Scientist: The surface this binder covers is a patch of helices and loops, mixing hydrophobic and charged side chains, on an ABC transporter ATPase from unclassified Flavobacteriaceae.

The target sequence, possibly a single domain, is: MVVPFSQLPDHSRIWIYPSSRRFTDSEMVQLQSDIEQFLTDWTAHGASLSAGYCIPHQQFIVFSLDEANQQATGCSIDKSVHFIQALEQSLSVRLLDKMNVHYSQDGTIQVVDLKVFKKMSKSGQVLPSTTVFNHLVTTKAEFESHWETSADQSWHSRYF

The starting 71-residue minibinder is: QSSAKKARRRMYLSIGLSIYRLFRRGGRSVYKGFKEEDVEELVDVYFDDDDDIDEETASSFFDFLIKLLEQ

Backbone model:
Amino acid sequence: MVVPFSQLPDHSRIWIYPSSRRFTDSEMVQLQSDIEQFLTDWTAHGASLSAGYCIPHQQFIVFSLDEANQQATGCSIDKSVHFIQALEQSLSVRLLDKMNVHYSQDGTIQVVDLKVFKKMSKSGQVLPSTTVFNHLVTTKAEFESHWETSADQSWHSRYF
Amino acid sequence: QSSAKKARRRMYLSIGLSIYRLFRRGGRSVYKGFKEEDVEELVDVYFDDDDDIDEETASSFFDFLIKLLEQ
């Protein structure tokens, strides 16, 4: 069943799909409807499966699933990726690109390729204190503590 | 020494490609946002151009790659 994201326990699994751009307000309404329907269907076959979502900054699609009683299967993970691919087509965005970095500068979220971020760190255009988004977090506890963090507190620290 | 560094880098790329192929082969998951040629780009980005890559640094890269693929 679908529950509010805040009600999922700390051990819940996290998937993050970073968008190549910020979603519009009308896109947010559509996303919320489509994601609620998807999560409803996604949890329909799992006994005691609870799922939730959030869309921080109108730019990151985050799913969470309580796996305490039943783990997500490879088949169910395939279905979630297919849903995200359908969103990419309908919204004309990238959500599955693993070769970019999201970071905050001057109150706005920037998206650059990994190689560009490396060059920016070497030239001082981004700093160890720069806010980055660590998409490698896997639990809700890690998401709440380590996802939006300074570059020196995440894997990005290797570039400084 | 330059040829030894290139050989080690090629070896780590080969291992990284093997890891990628295991995820592709073993899963019903679709990794369409991550392509085989992206593994070579990750090697280039993760390591400095002329660094001699030791075993510990290579292990950290493989852990990083696995985490990306598990997304």
């Amino acid at each position: 069943m679908v529950v509010p994201f805040s009600q999922l326990p700390d051990h819940s699994r996290i998937w993050i799909y970073p968008s190549s751009r910020r979603f519009t307000d009308s896109e947010m309404v559509q996303l919320q409807s489509d994601i609620e329907q998807f999560l409803t269907d996604w949890t329909a076959h799992g006994a005691s499966l609870s799922a939730g979502y959030c869309i921080p900054h109108q730019q990151f699609i985050v799913f969470s699933l309580d796996e305490a009683n039943q783990q997500a299967t490879g088949c169910s993970i395939d279905k979630s990726v297919h849903f995200i691919q359908a969103l990419e087509q309908s919204l004309s965005v990238r959500l599955l690109d693993k070769m970019n970095v999201h970071y905050s500068q001057d109150g706005t979220i920037q998206v650059v390729d990994l190689k560009v971020f490396k060059k920016m760190s070497k030239s001082g255009q981004v700093l160890p204190s720069t806010t980055v988004f660590n998409h490698l977090v896997t639990t809700k506890a890690e998401f709440e503590s380590h996802w939006e963090t300074s570059a020196d507190q995440s894997w990005h620290s290797r570039y400084f | 020494q330059s040829s030894a560094k290139k050989a080690r880098r090629r070896m780590y790329l080969s291992i990284g490609l093997s890891i990628y192929r295991l995820f592709r082969r073993g899963g019903r998951s679709v990794y369409k946002g991550f392509k085989e040629e992206d593994v070579e780009e990750l090697v280039d980005v993760y390591f400095d151009d002329d660094d001699d890559i030791d075993e510990e640094t290579a292990s950290s890269f493989f852990d990083f790659l696995i985490k990306l693929l598990e997304q």

How do they fit together?

Colleague: The binder's second helix lies against the target's Met99, Leu114 and Arg158, its third helix covers Leu136 and Trp155, and a loop reaches the target's Asp78. All structures and binding effects here come from computational prediction, not laboratory measurement. Each trial mutates the working design, meaning the best one so far.

Scientist: Does V30R make the binder bind the target better?

Colleague: No, predicted binding stays about the same. Val30, in the binder's loop, only grazes the target's Val81. Arginine rests against the target's Gly74 and forms a salt bridge with Asp78, but binder Phe34 loses contact with target Met99. The gain and loss may cancel, and valine stays.

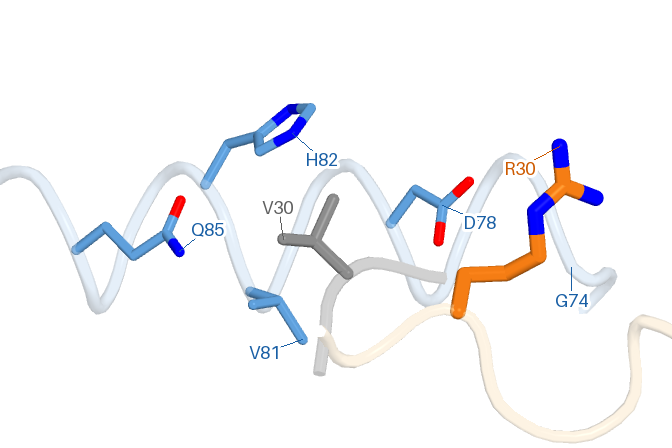
V30R is shown with the old side chain gray, the new one orange and target residues, including Gly74, Asp78 and Val81, blue. The close-ups each come from a single predicted structure, whose polar contacts are dashed; the text follows the consensus of the predictions, so the two can differ.

Scientist: What consequence does R28L have for binding?

Colleague: Essentially none is predicted, so Arg28 stays. Either side chain at this loop position just brushes the target's Asp78, suggesting the positive charge contributes little here.

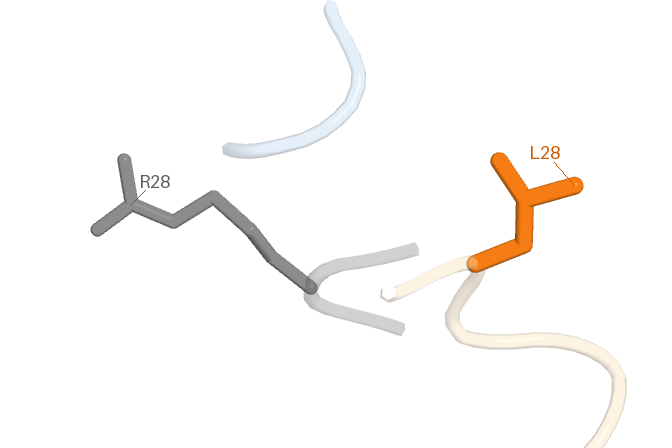
R28L is shown with the old binder laid onto the new pose.

Scientist: Is F34D predicted to improve on the working design?

Colleague: No, it is a step backward. The loop's Phe34 lies against the target's Lys98 and Met99, whereas aspartate finds no lasting partner. Binder Ser29 also loses a hydrogen bond to target Asp78, and new contacts elsewhere do not compensate. An aromatic ring probably suits methionine and lysine's hydrocarbon stem better than a short, charged group does.

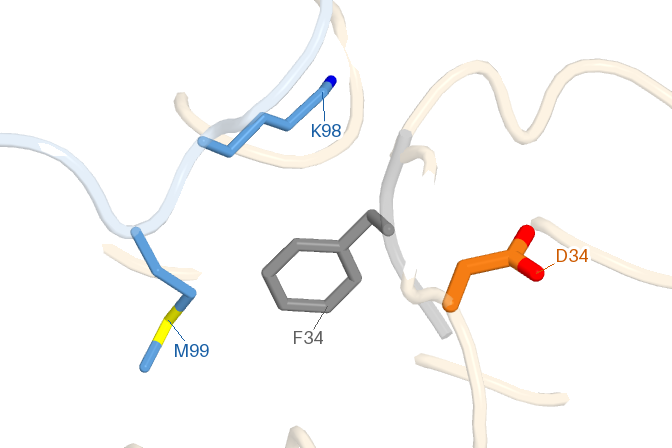
F34D appears beside the target's Lys98 and Met99.

Scientist: True or false: L42Q would cost the binder some binding.

Colleague: True, and the predicted loss is large. Leu42, on the second helix, sits against the target's Met99. With glutamine there is no reliable pose, so its contacts are unknown. A polar amide plausibly disrupts hydrophobic packing that seats this helix.

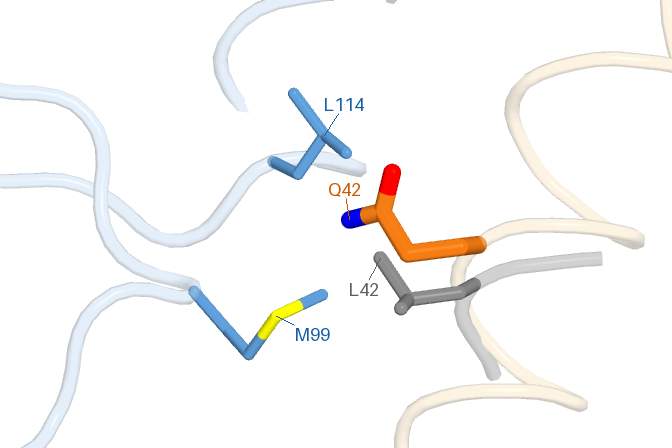
L42Q is shown with the target's Met99 and Leu114.

Scientist: Does S60D make it bind better?

Colleague: No, computed binding is about level. Neither serine nor aspartate at this third-helix position holds a contact with the target. The hydrogen bond from binder Ser29 to target Asp78 disappears at no evident cost, and Ser60 stays.

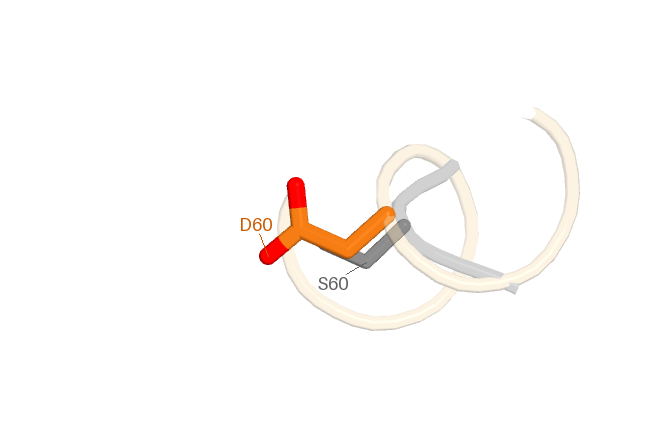
The binder's S60D is seen close up.

Scientist: What does D38I do to binding?

Colleague: It is predicted to weaken it. Asp38, on the second helix, touches the target's Met99, and so does isoleucine. Binder Tyr31 gains contact with target Leu96, but binder Phe34 comes off Met99. Although a hydrophobic residue looks natural beside methionine, the branched side chain may displace the ring already there.

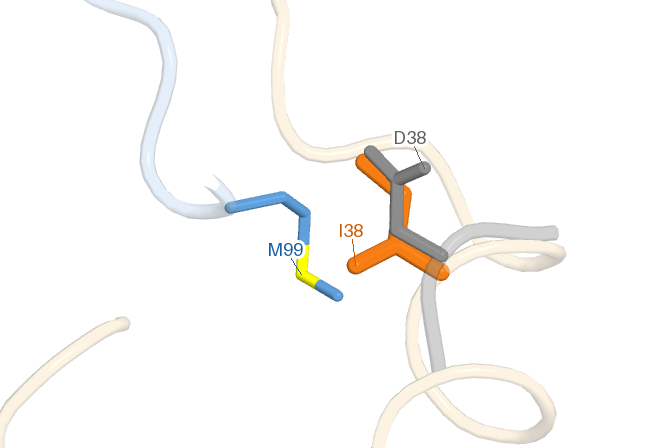
D38I appears beside the target's Met99.

Scientist: Is V30G expected to beat the working design?

Colleague: Yes, it is an improvement, and it carries forward. Valine's faint contact with the target's Val81 gives way to glycine's faint contact with Lys98, which hardly explains the gain. Glycine permits backbone angles that valine and arginine disfavor, so the loop may settle more comfortably.

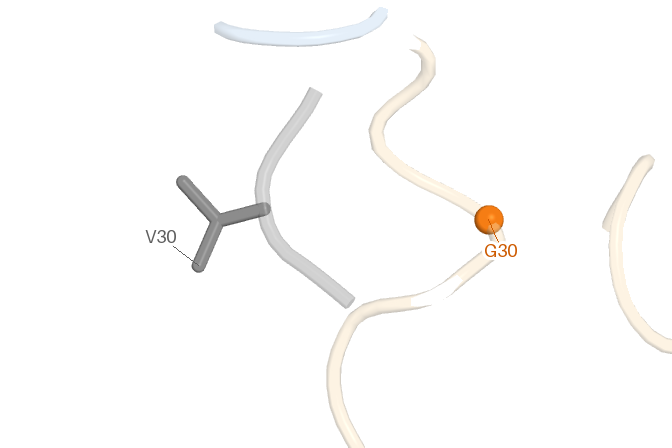
V30G is shown with the old binder superimposed on the new pose.

Scientist: True or false: S29K would cost some binding.

Colleague: True, binding is predicted to drop. In the working design, the loop's Ser29 hydrogen-bonds to the target's Asp78 and nestles against it and Val81. Lysine merely skims the target's Ile77. Its charge complements Asp78, but it may be too long to use serine's spot.

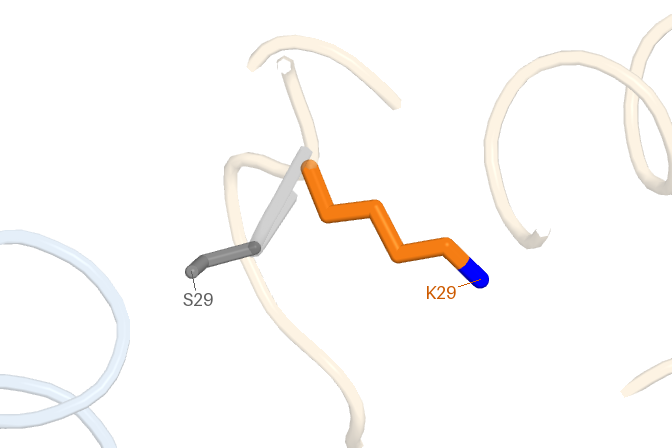
S29K is shown with the old binder overlaid on the new pose.

Scientist: Does G27R strengthen binding?

Colleague: No, modelled binding is worse. The loop's Gly27 lightly touches the target's Asp78. Arginine only grazes Ile77 and Asp78, forming no salt bridge, while binder Ser29 slips off target Val81. Losing glycine's flexibility may disturb the loop for little return.

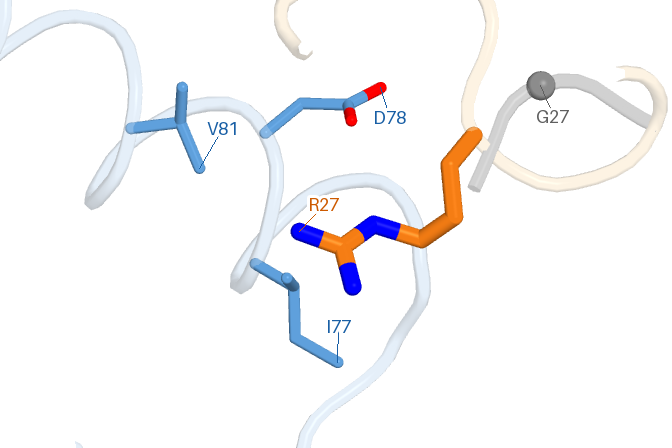
G27R appears with the target's Ile77, Asp78 and Val81.

Scientist: What consequence does F64H have?

Colleague: Predicted binding becomes stronger, so His64 joins Gly30 in the working design. On the third helix, histidine covers the target's Leu136 and Trp155 as phenylalanine does, but the pose shifts. Binder Arg28 gains a salt bridge to target Asp78, and binder Glu41 replaces Val45 against target Leu114, while binder Ser29 loses its Asp78 hydrogen bond and Val81 contact. The smaller, more polar ring may allow a better overall fit.

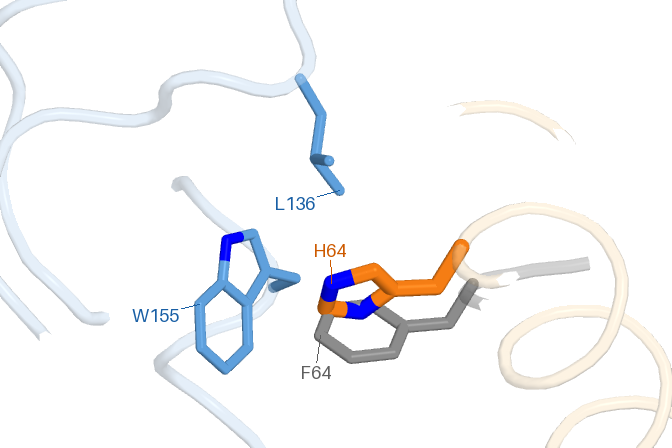
F64H is shown against the target's Leu136 and Trp155.

Scientist: Is K67E predicted to be an improvement?

Colleague: No, a step backward. Like Lys67 on the third helix, glutamate leans on the target's Leu136, and it adds a salt bridge to Arg158. However, the pose moves: binder Arg28 parts from target Asp78, and binder Glu41 leaves target Leu114 and comes near Asp113. Repulsion between those negative charges may help outweigh the new bridge.

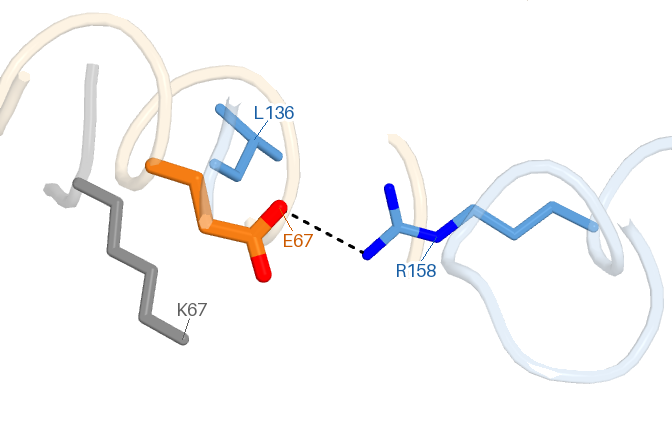
K67E appears with the target's Leu136 and Arg158.

Scientist: True or false: E70D would cost some binding.

Colleague: False; predicted binding is retained, though without a gain, so Glu70 stays. This third-helix residue has a backbone hydrogen bond with the target's Arg13, which aspartate scarcely reaches. That bond seems to matter little.

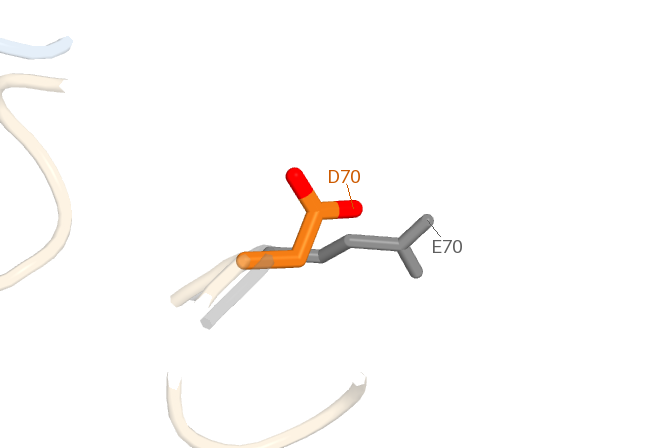
The binder's E70D is seen close up.

Scientist: Does D44L make it bind better?

Colleague: No, binding is expected to stay about the same, and Asp44 remains. On the second helix, aspartate just brushes the target's Lys118, and leucine makes no consistent contact. Binder Arg28 loses its salt bridge to target Asp78, suggesting that this pairing is dispensable.

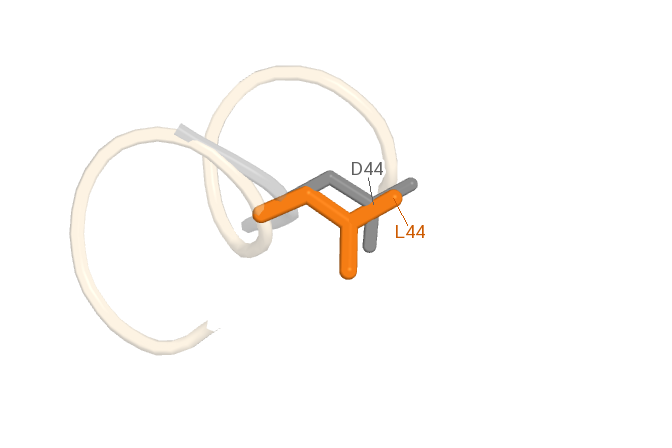
This close-up shows the binder's D44L.

Scientist: What effect does K32R have on binding?

Colleague: Computed binding becomes stronger, and the mutation is kept. The loop's Lys32 has no stable target contact. Arginine hydrogen-bonds to the backbone of the target's Gly74, lies along Ile77 and takes over from binder Arg28 in a salt bridge with Asp78. Binder Gly30 also gains a backbone hydrogen bond to Asp78. Since the charge is unchanged, the benefit probably comes from arginine's broad, flat tip, which can bond in several directions.

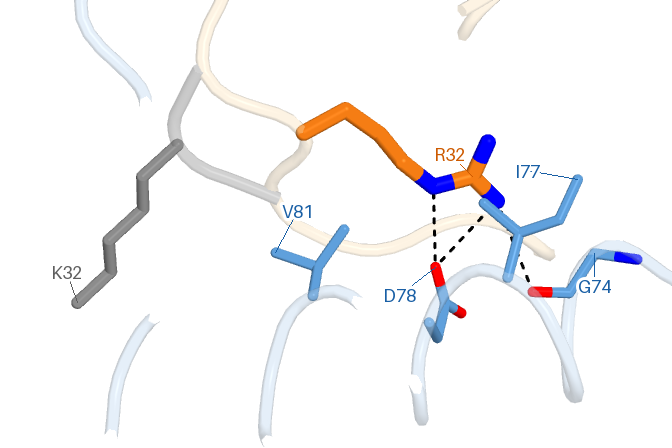
K32R appears with the target's Gly74, Ile77, Asp78 and Val81, the old binder laid onto the new pose.

Scientist: Is K67Y predicted to improve on the working design?

Colleague: No, it is a setback. Lys67 rests on the target's Leu136. Tyrosine keeps that contact and spreads onto Lys98, His135 and Thr138, hydrogen-bonding to Lys98 and the His135 backbone. Yet binder Arg32 lets go of target Gly74 and Ile77, and binder Gly30 loses its bond to Asp78. Accommodating the ring may cost the loop more than the helix gains.

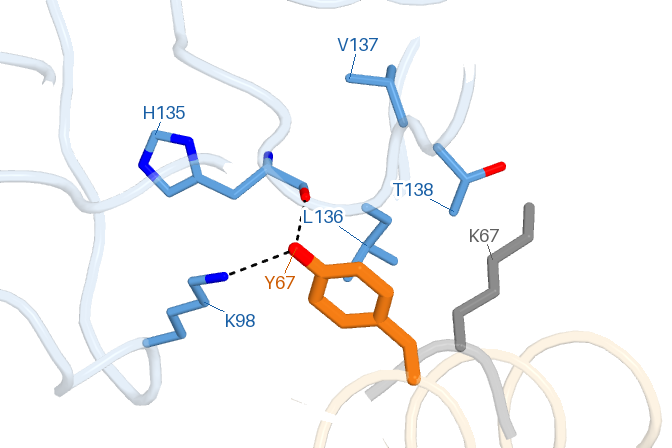
K67Y is shown among the target's Lys98, His135, Leu136 and Thr138.

Scientist: True or false: R28G would cost some binding.

Colleague: False; modelled binding holds about level. The loop's Arg28 now only grazes the target's Asp78, so there seems little to lose. Glycine makes no lasting contact, binder Arg32 picks up target Val81, and the working design is unchanged.

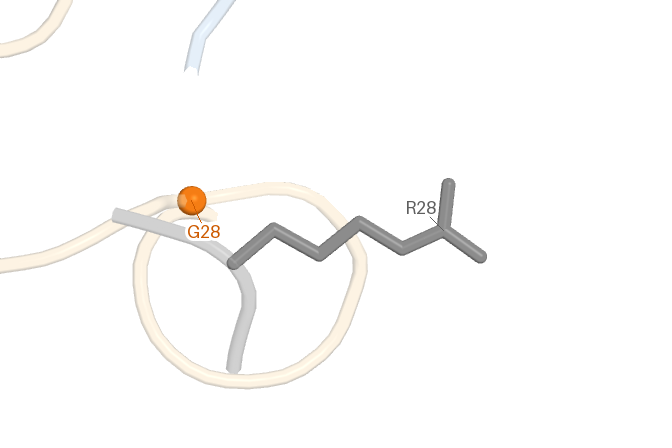
R28G is shown with the old binder superimposed on the new pose.

Scientist: Which design comes out best overall?

Colleague: The one carrying V30G/K32R/F64H, which is predicted to bind far better than the start, with a confidently modelled interface.

Its sequence is: QSSAKKARRRMYLSIGLSIYRLFRRGGRSGYRGFKEEDVEELVDVYFDDDDDIDEETASSFFDHLIKLLEQ

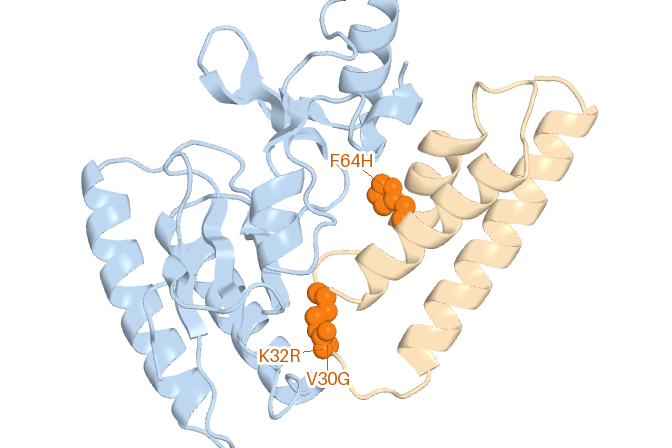
The whole final complex has the target pale blue, the binder pale orange and the side chains changed by V30G/K32R/F64H as orange spheres.

Scientist: So what does this target want from a binder?

Colleague: The predictions favor hydrophobic side chains at binder positions 34 and 42, near the target's Met99, with Asp38 left alongside. Toward the target's Asp78, they favor Arg32 in a loop that keeps small residues at 27, 29 and 30. Over the target's Leu136 and Trp155, they prefer histidine to phenylalanine at binder position 64, with Lys67 and Leu68 also covering Leu136. Binder Val45 and Tyr46 rest on target Arg158, and binder Asp48 and Asp50 pair with target Lys118 and Arg158, though no trial tests those binder positions.

The predictions argue against glutamine at 42 above all, and also against aspartate at 34, isoleucine at 38 and long, positive side chains at 27 or 29. They likewise disfavor glutamate and tyrosine at 67, where added local contacts come with losses elsewhere in the interface.